The target is a Post-SET domain-containing protein from Bacteria, and the binder is an 80-residue minibinder.

Target sequence: MVVKGGHIFDKETRDRNFQILGPAEIQIADDLFLGPSSVEEREASMMYLNHSCDPNVGVRGQILFVTMRDVRQSEELTVDYAMMDNEDYEMTCHCGAKACRGVVTGFDWRMPELQRRYKGFFSSYLEDKIQRRG

Starting binder sequence: GFMSRALNVNFEEVPELRDLAEETGFVEAIIYEDEGGYRAMVSSAEGRTVTVPAELTSLDPSPEELFEVIREAAREAAAQ

Co-folded model of the target and the binder:
């Protein structure tokens, strides 16, 4: 389907939705998110990528995932959440990558190493922030 | 709290919009309702994001109507 649905909402609404739906949204600006608003809408979504510190997918625009390298047919598609998130959180990471950060935060986009590694694959609003700071 | 249905369109995956991406540099549009009107947030891969009014009457437009609204929004945004 070339036209996709979903809902856009602010952080207050996202926090309420999180209580019911768990993590299921994409951040598209500091206070804007795109994602499901119900269990039914979440279950209809095709876009569910796990985090990896050695990802094979990056972001184009704010909502399109594109491969960063050749990916074999049976290989799991993964993304580094640093390419999308700007939020005060952290999580323990068990991705298994050799360069695994151990703890992933919603501010990892600020790390110069990741900015170089993922250049061209950050969500648009983060790319804007990186260019303004750097 | 704010929440709206949204229509999400990637220009490069829609044949009718591929030339628009090359013309304007924008690659996607997110269309939603805010304060009684519709808005189109258009984004480029290089970090430019611009929100402009969208001339819709609902979030259930025909494909032809939707693509025309997106063309107008992207061109307006590129002129800014």

Structures and outcomes here are all computational: each verdict reflects how a structure prediction model rates the interface, not an assay, so real binding remains unknown.

## Step 1: S4->A, E12->G, Y32->F, A45->S

All told, the S4->A, E12->G, Y32->F, A45->S variant is predicted to bind the target about as strongly as the starting design, which stays the running best. Binder position 4 is in the first strand, where its backbone pairs with the backbone of target I8. A4 keeps that pairing. On strand 2, F32 packs against I8 just as Y32 does, and the loop residue at 45 makes only marginal contact either way. The visible loss is at loop position 12, where E12 forms a salt bridge with target R60 and G12 cannot. Since the prediction holds level without it, that salt bridge is probably not essential.

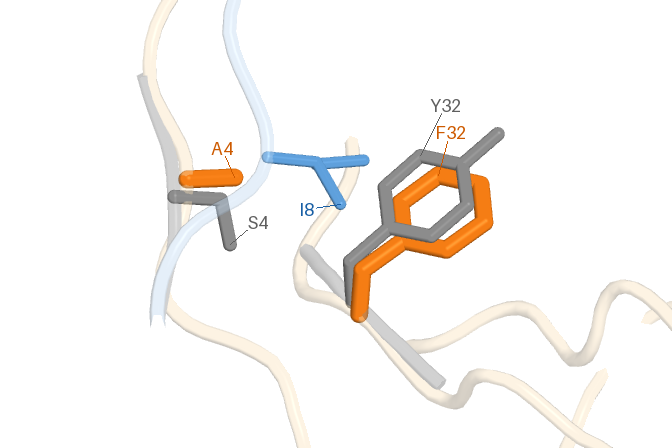
Close-up of S4->A and Y32->F beside target I8, with the old side chains in gray, the new ones in orange and the target in blue. Only one of the repeated predictions is pictured each time, with dashes for its possible hydrogen bonds; the text follows the consensus of the predictions, so the two can differ.

## Step 2: E12->D, E28->L, S44->T

With E12->D, E28->L and S44->T applied, binding to the target is presumably reduced, and by a large margin, so the starting design remains the running best. In that design, E28 on strand 2 packs on target G61, Q62 and I63, and its side chain hydrogen-bonds to the backbone of Q62 and I63. S44, on strand 3, uses its own backbone to hydrogen-bond to target S124. The variant has no reliably predicted placement on the target, so its new contacts can't be read. One likely factor is that leucine has no polar group to replace E28's hydrogen bonds, though the three swaps are not separated.

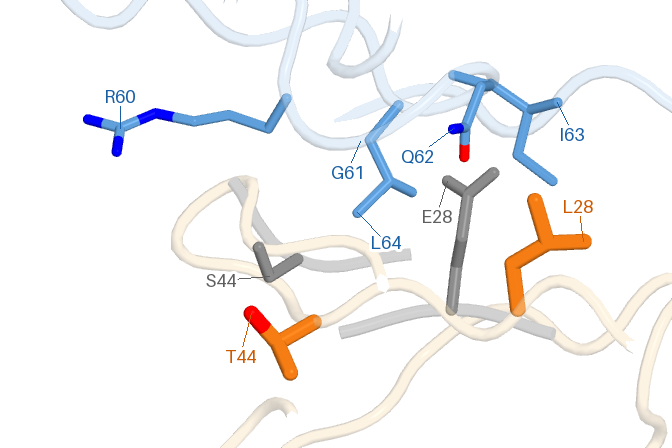
Close-up of E28->L and S44->T with target residues R60, G61, Q62, I63 and L64.

## Step 3: A6->H, E13->W, G47->N

In the A6->H, E13->W, G47->N variant, recognition of the target is predicted to be far poorer, and the running best is unchanged. A6 lies in the middle of the first strand, pairing backbone to backbone with target G6 and resting its small side chain on I8. E13, in the loop that follows, packs on target L64, while G47 sits at the edge of the interface near S124, E127 and D128. The model doesn't settle on a dependable pose for the variant. Histidine is much bulkier than alanine, so crowding at position 6 is a reasonable suspicion, but the other two swaps could share the blame.

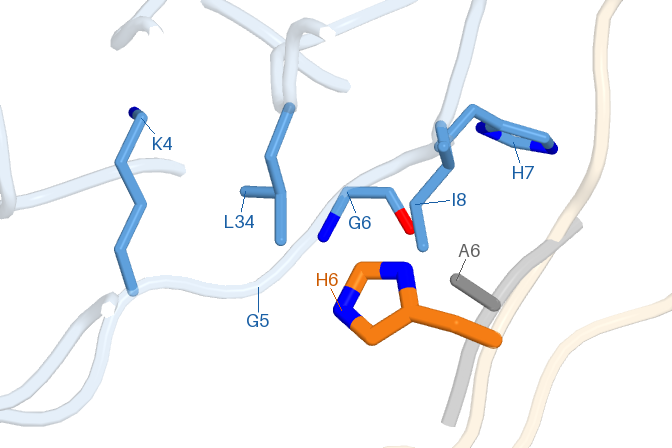
Close-up of A6->H with target residues K4, G5, G6, H7, I8 and L34.

## Step 4: F2->K, N8->Q, M41->F

With F2->K, N8->Q and M41->F in place, the target is engaged about as well as by the running best, according to the prediction, and the starting design is kept. F2, near the binder's N-terminus, packs on target I8, F9 and D10. K2 gives up that packing but keeps the backbone hydrogen bonds to D10 and T13. On strand 1, Q8 still pairs with the target's K4 backbone and packs on L34, but it loses N8's contact with I63. On strand 3, F41 packs on I28 and L32, which M41 hardly reaches. Gains and losses may simply offset one another.

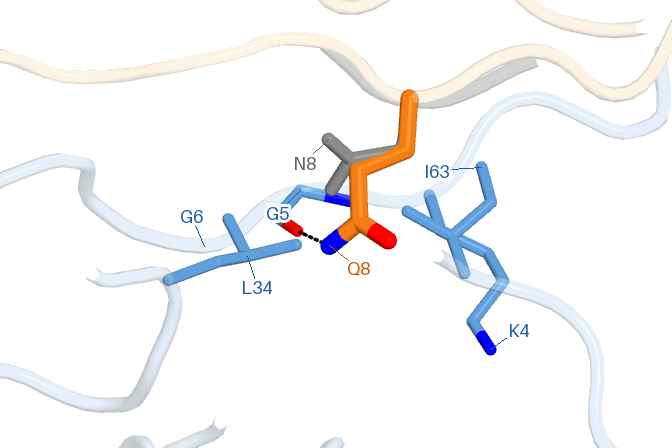
Close-up of N8->Q with target residues K4, G5, G6, L34 and I63.

## Step 5: S4->E, N8->L, P63->E

After S4->E, N8->L and P63->E, the binder is predicted to show a gain in affinity over the running best, and all three swaps are carried forward. E4 keeps the backbone pairing with target I8. L8 keeps its backbone pairing with K4 and its packing on K4 and L34, but loses the side-chain hydrogen bonds that N8 makes to the backbone of K4 and G5. On helix 2, P63 touches nothing, whereas E63 packs on V2. Leucine is a natural neighbor for the apolar L34, which may outweigh the lost hydrogen bonds, but the swaps arrive together and none can claim the gain alone.

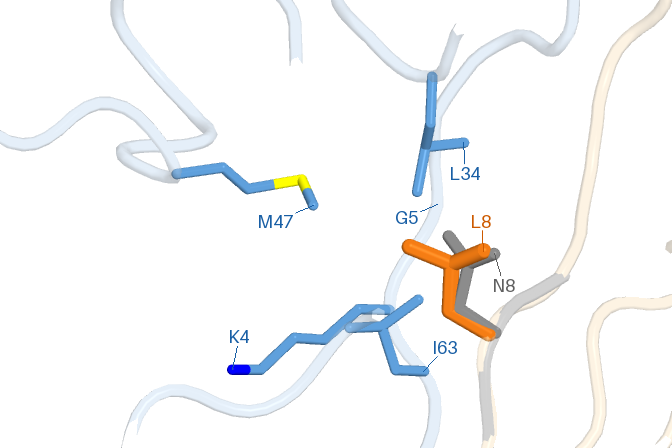
Close-up of N8->L with target residues K4, G5, L34, M47 and I63.

## Step 6: V14->I, M41->Y, A45->Y

All told, the V14->I, M41->Y, A45->Y variant is predicted to bind the target more strongly, and it becomes the running best. On strand 3, M41 packs on target I28. Y41 packs on both I28 and L32 and adds side-chain hydrogen bonds to Q62 and to the backbone of I28. In the loop after that strand, Y45 extends A45's contact with R60 to include G61. I14, by contrast, touches V2 less than V14 does, and the E12 salt bridge with R60 disappears again. Tyrosine's mix of aromatic surface and a polar hydroxyl plausibly suits the spot at 41, though its share of the gain is not isolated.

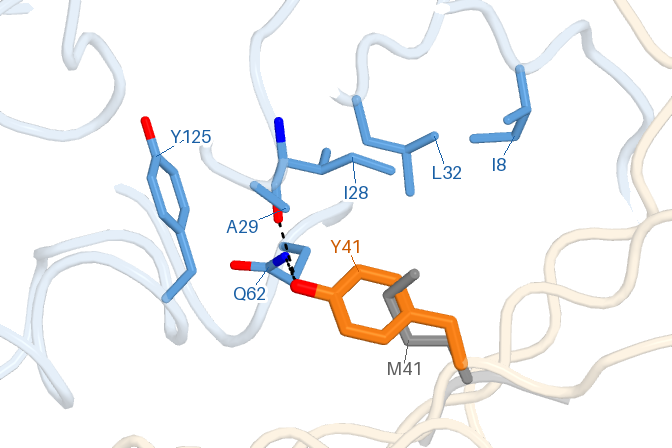
Close-up of M41->Y with target residues I8, I28, A29, L32, Q62 and Y125.

## Step 7: E4->D, E13->L, Y45->F

With E4->D, E13->L and Y45->F applied, binding to the target is presumably reduced, so the running best stands. F45 packs on target R60 and G61 just as Y45 does, and L13 picks up a contact with M1. The clear loss is on strand 1: D4 no longer forms the backbone pairing with I8 and only grazes H7. Losing a backbone hydrogen bond from the strand may well contribute to the drop, but the other two swaps can't be ruled out.

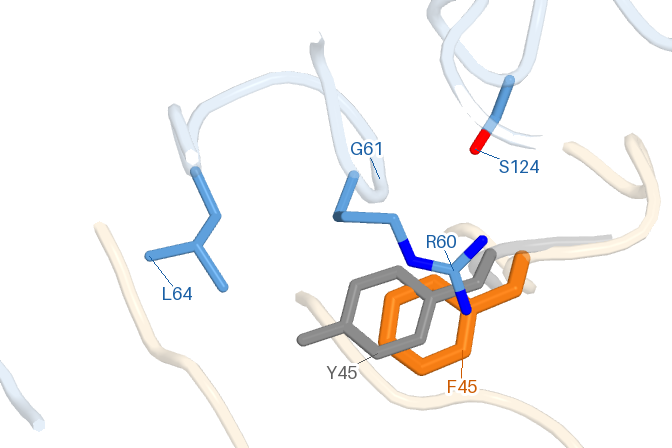
Close-up of Y45->F with target residues R60, G61, L64 and S124.

## Step 8: F2->K, E4->A, V69->I

In the F2->K, E4->A, V69->I variant, recognition of the target is predicted to be essentially intact, and the running best is retained. K2 again gives up F2's packing on I8, F9 and L32, while its backbone still bonds to D10 and T13. A4 keeps the backbone pairing with I8, and position 69 on helix 2 touches nothing before or after. The level result fits the idea that position 4 contributes mainly through its backbone, which alanine leaves in place.

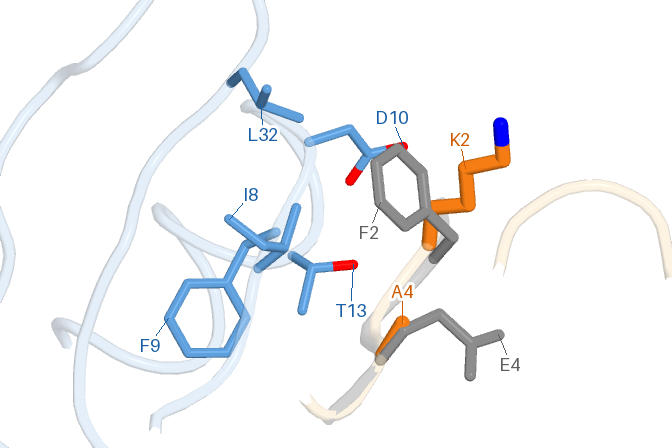
Close-up of F2->K and E4->A with target residues I8, F9, D10, T13 and L32.

## Step 9: E28->Y, Y41->L, Y45->Q

With E28->Y, Y41->L and Y45->Q in place, the target is expected to be engaged far worse than by the running best, which is kept. All three positions are in contact beforehand: E28 with G61, Q62 and I63, Y41 with I28, L32 and Q62, and Y45 with R60 and G61. The variant's placement is too uncertain to show what replaces those contacts. L41 cannot form the hydrogen bonds of Y41, and Y28 lacks the carboxylate of E28, so lost polar contacts are a fair guess at the cause.

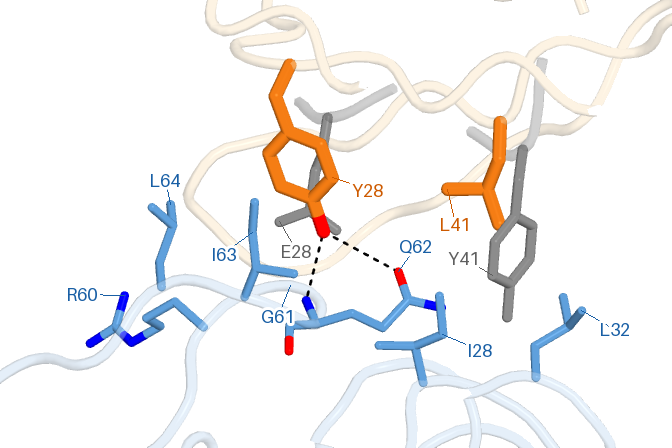
Close-up of E28->Y and Y41->L with target residues I28, L32, R60, G61, Q62, I63 and L64.

## Step 10: E13->G, S44->K, G47->E

After E13->G, S44->K and G47->E, the binder is predicted to show a large loss in affinity relative to the running best, which doesn't change. E13 makes only a light contact with target L64, and glycine has no side chain to offer there. S44 bonds to S124 through its backbone. G47 sits near E127 and D128, so E47 would bring a negative charge close to two others, and repulsion is a plausible part of the problem. With no trustworthy pose for the variant, this can't be checked.

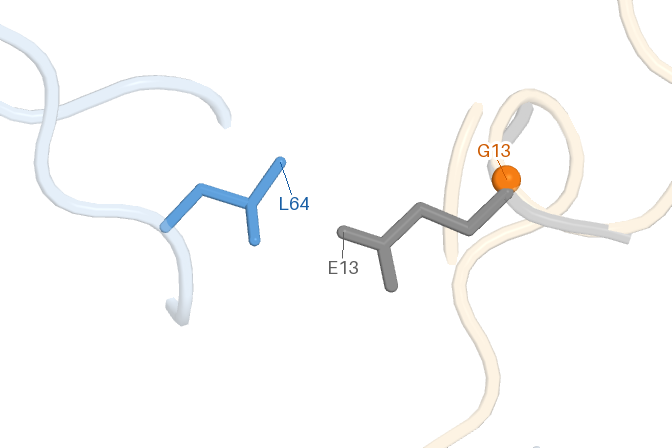
Close-up of E13->G near target L64, with the variant laid onto the earlier design's pose.

## Step 11: E4->S, L8->N, Y41->M, Y45->A

All told, the E4->S, L8->N, Y41->M, Y45->A variant is predicted to bind the target more weakly, and the running best holds. S4 keeps its backbone pairing with I8. N8 recovers its side-chain hydrogen bonds to the backbone of K4 and G5, and E12 regains its salt bridge with R60. Against that, M41 loses Y41's hydrogen bonds and most of its packing, and A45 nearly lets go of R60. The recovered polar contacts evidently don't make up the difference in the prediction, perhaps because so much aromatic surface is gone.

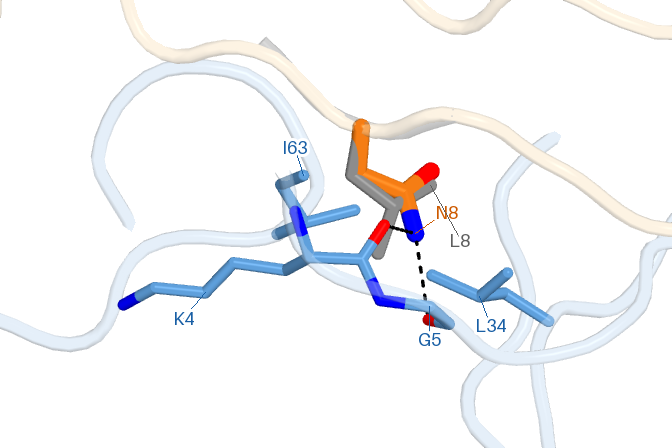
Close-up of L8->N with target residues K4, G5, L34 and I63.

## Step 12: L8->H, N10->F, I14->F

With L8->H, N10->F and I14->F applied, binding to the target is presumably reduced, and heavily, so the running best remains. H8 loses both the backbone pairing with target K4 and the packing on L34, keeping only a contact with I63. F10, near the end of strand 1, gains packing on I63 and L64, while F14 loses its slight touch on V2. Histidine is more polar than leucine and a poorer match for L34, which may help explain the result. The new contacts of F10 do not rescue it.

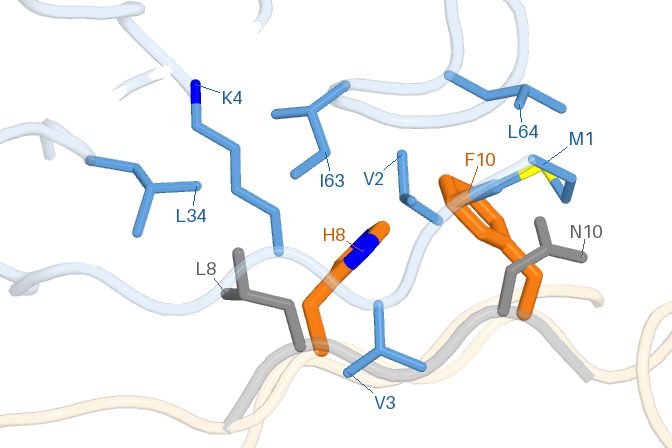
Close-up of L8->H and N10->F with target residues M1, V2, V3, K4, L34, I63 and L64.

## Step 13: A6->T, I30->V, Y32->V

In the A6->T, I30->V, Y32->V variant, recognition of the target is predicted to be much poorer, and the running best is kept. All three residues pack on target I8 beforehand, with I30 also reaching I63 from strand 2. No dependable pose emerges for the variant. Valine is smaller than either isoleucine or tyrosine, so I8 is probably less well covered, while threonine adds bulk at position 6. Which change matters most is left open.

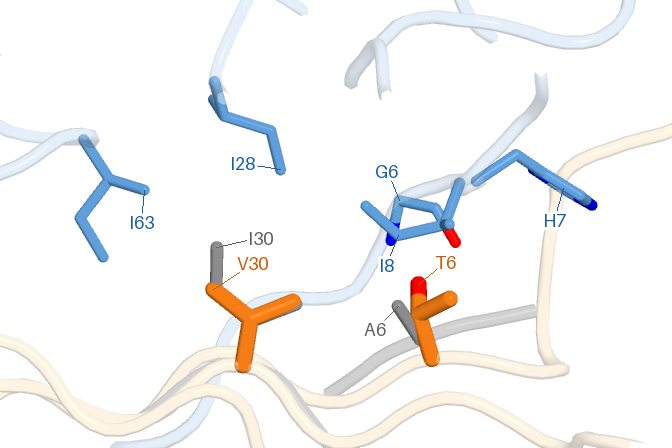
Close-up of A6->T and I30->V with target residues G6, H7, I8, I28 and I63, with the variant laid onto the earlier design's pose.

## Step 14: E4->K, L7->A, E13->A

With E4->K, L7->A and E13->A in place, the target is expected to be engaged far worse than by the running best, which carries on unchanged. K4 of the binder still pairs with the backbone of I8. L7, on strand 1, packs on target V3, but A7 barely reaches it, and A13 drops the light contact with L64. Alanine's smaller apolar surface at position 7 is a likely contributor, though the contacts alone don't fully explain so large a fall.

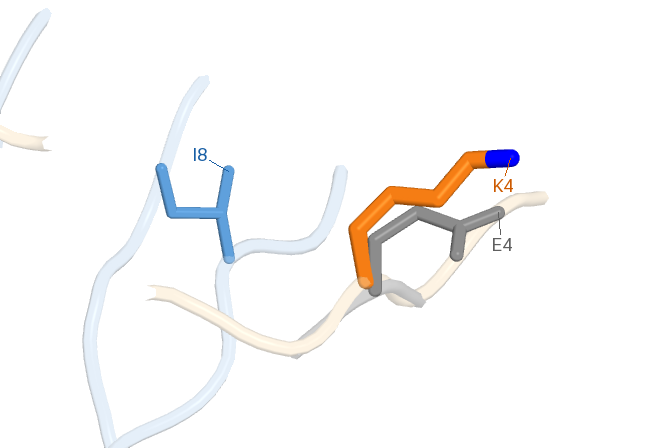
Close-up of E4->K beside target I8.

## Step 15: A6->E, E28->R, Y45->H

After A6->E, E28->R and Y45->H, the binder is predicted to show a large loss in affinity relative to the running best, which stays put. E6 would put a long, charged side chain where A6 rests against I8. R28 reverses the charge of a residue that hydrogen-bonds to the backbone of Q62 and I63, and H45 replaces the tyrosine packed on R60 and G61. The pose is again unreliable. A charge placed against apolar I8 is one plausible cause among several.

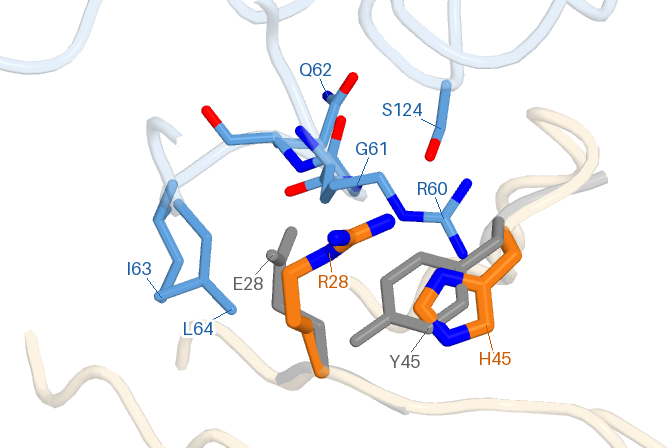
Close-up of E28->R and Y45->H with target residues R60, G61, Q62, I63, L64 and S124, with the variant laid onto the earlier design's pose.

## Step 16: F2->K, I14->W, E55->D, S62->E

All told, the F2->K, I14->W, E55->D, S62->E variant is predicted to bind the target more strongly, and all four swaps are carried forward. K2 trades packing on I8, F9 and L32 for a closer hold on D10, keeping its backbone bonds to D10 and T13. In the loop, I14 barely touches V2, whereas W14 packs on M1, V2 and V3. Positions 55 and 62 make no steady contact before or after. Tryptophan's large aromatic surface probably suits this apolar patch, and F2->K came out level in both earlier combinations, but the step doesn't isolate either swap.

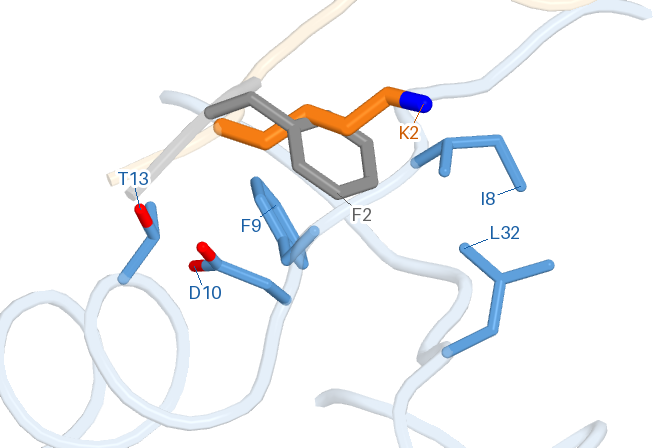
Close-up of F2->K with target residues I8, F9, D10, T13 and L32.

## The overall best

The design from step 16 is the overall best, predicted to bind far more strongly than the starting design.

Final binder sequence: GKMERALLVNFEEWPELRDLAEETGFVEAIIYEDEGGYRAYVSSYEGRTVTVPADLTSLDPEEEELFEVIREAAREAAAQ

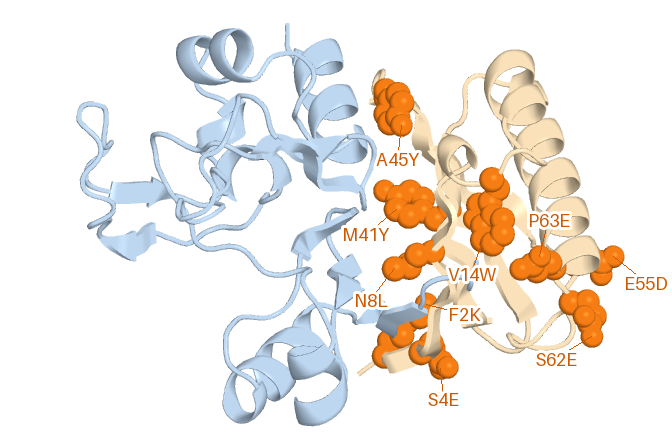
The whole final complex, with the target in pale blue, the binder in pale orange and the side chains that differ from the start as orange spheres.

## What this target wants from a binder

The predictions favor a first strand that pairs along target residues K4 to I8. Position 4 tolerates S, A or E as long as the backbone bond to I8 survives, yet K4 appears in a much weaker combination that keeps the bond. Position 6 is best left as A: H, T and E all appear in variants that fall far behind. L at position 7 covers V3, and L at position 8 sits well against L34, where N and Q also pair but never appear in a gain.

On strand 2, E28 looks valuable for its bonds to the backbone of Q62 and I63, since every combination replacing it with L, Y or R fares far worse. I30 and Y32 cover I8, and F is tolerated at 32. Y41 offers both packing and hydrogen bonds, and Y45 adds contact with R60 and G61. W14 covers the target's apolar M1 to V3 end, while K2 is at least tolerated beside D10.

The things to avoid are bulk or charge at position 6, loss of the polar groups at 28 and 41, and shrinking L7. Changes at 13, 44 and 47 also appear only in weaker variants, though always alongside other swaps. The E12 salt bridge with R60 seems dispensable: the prediction holds level or improves without it. Most of these lessons come from combined swaps, so they are best treated as leads to test one at a time.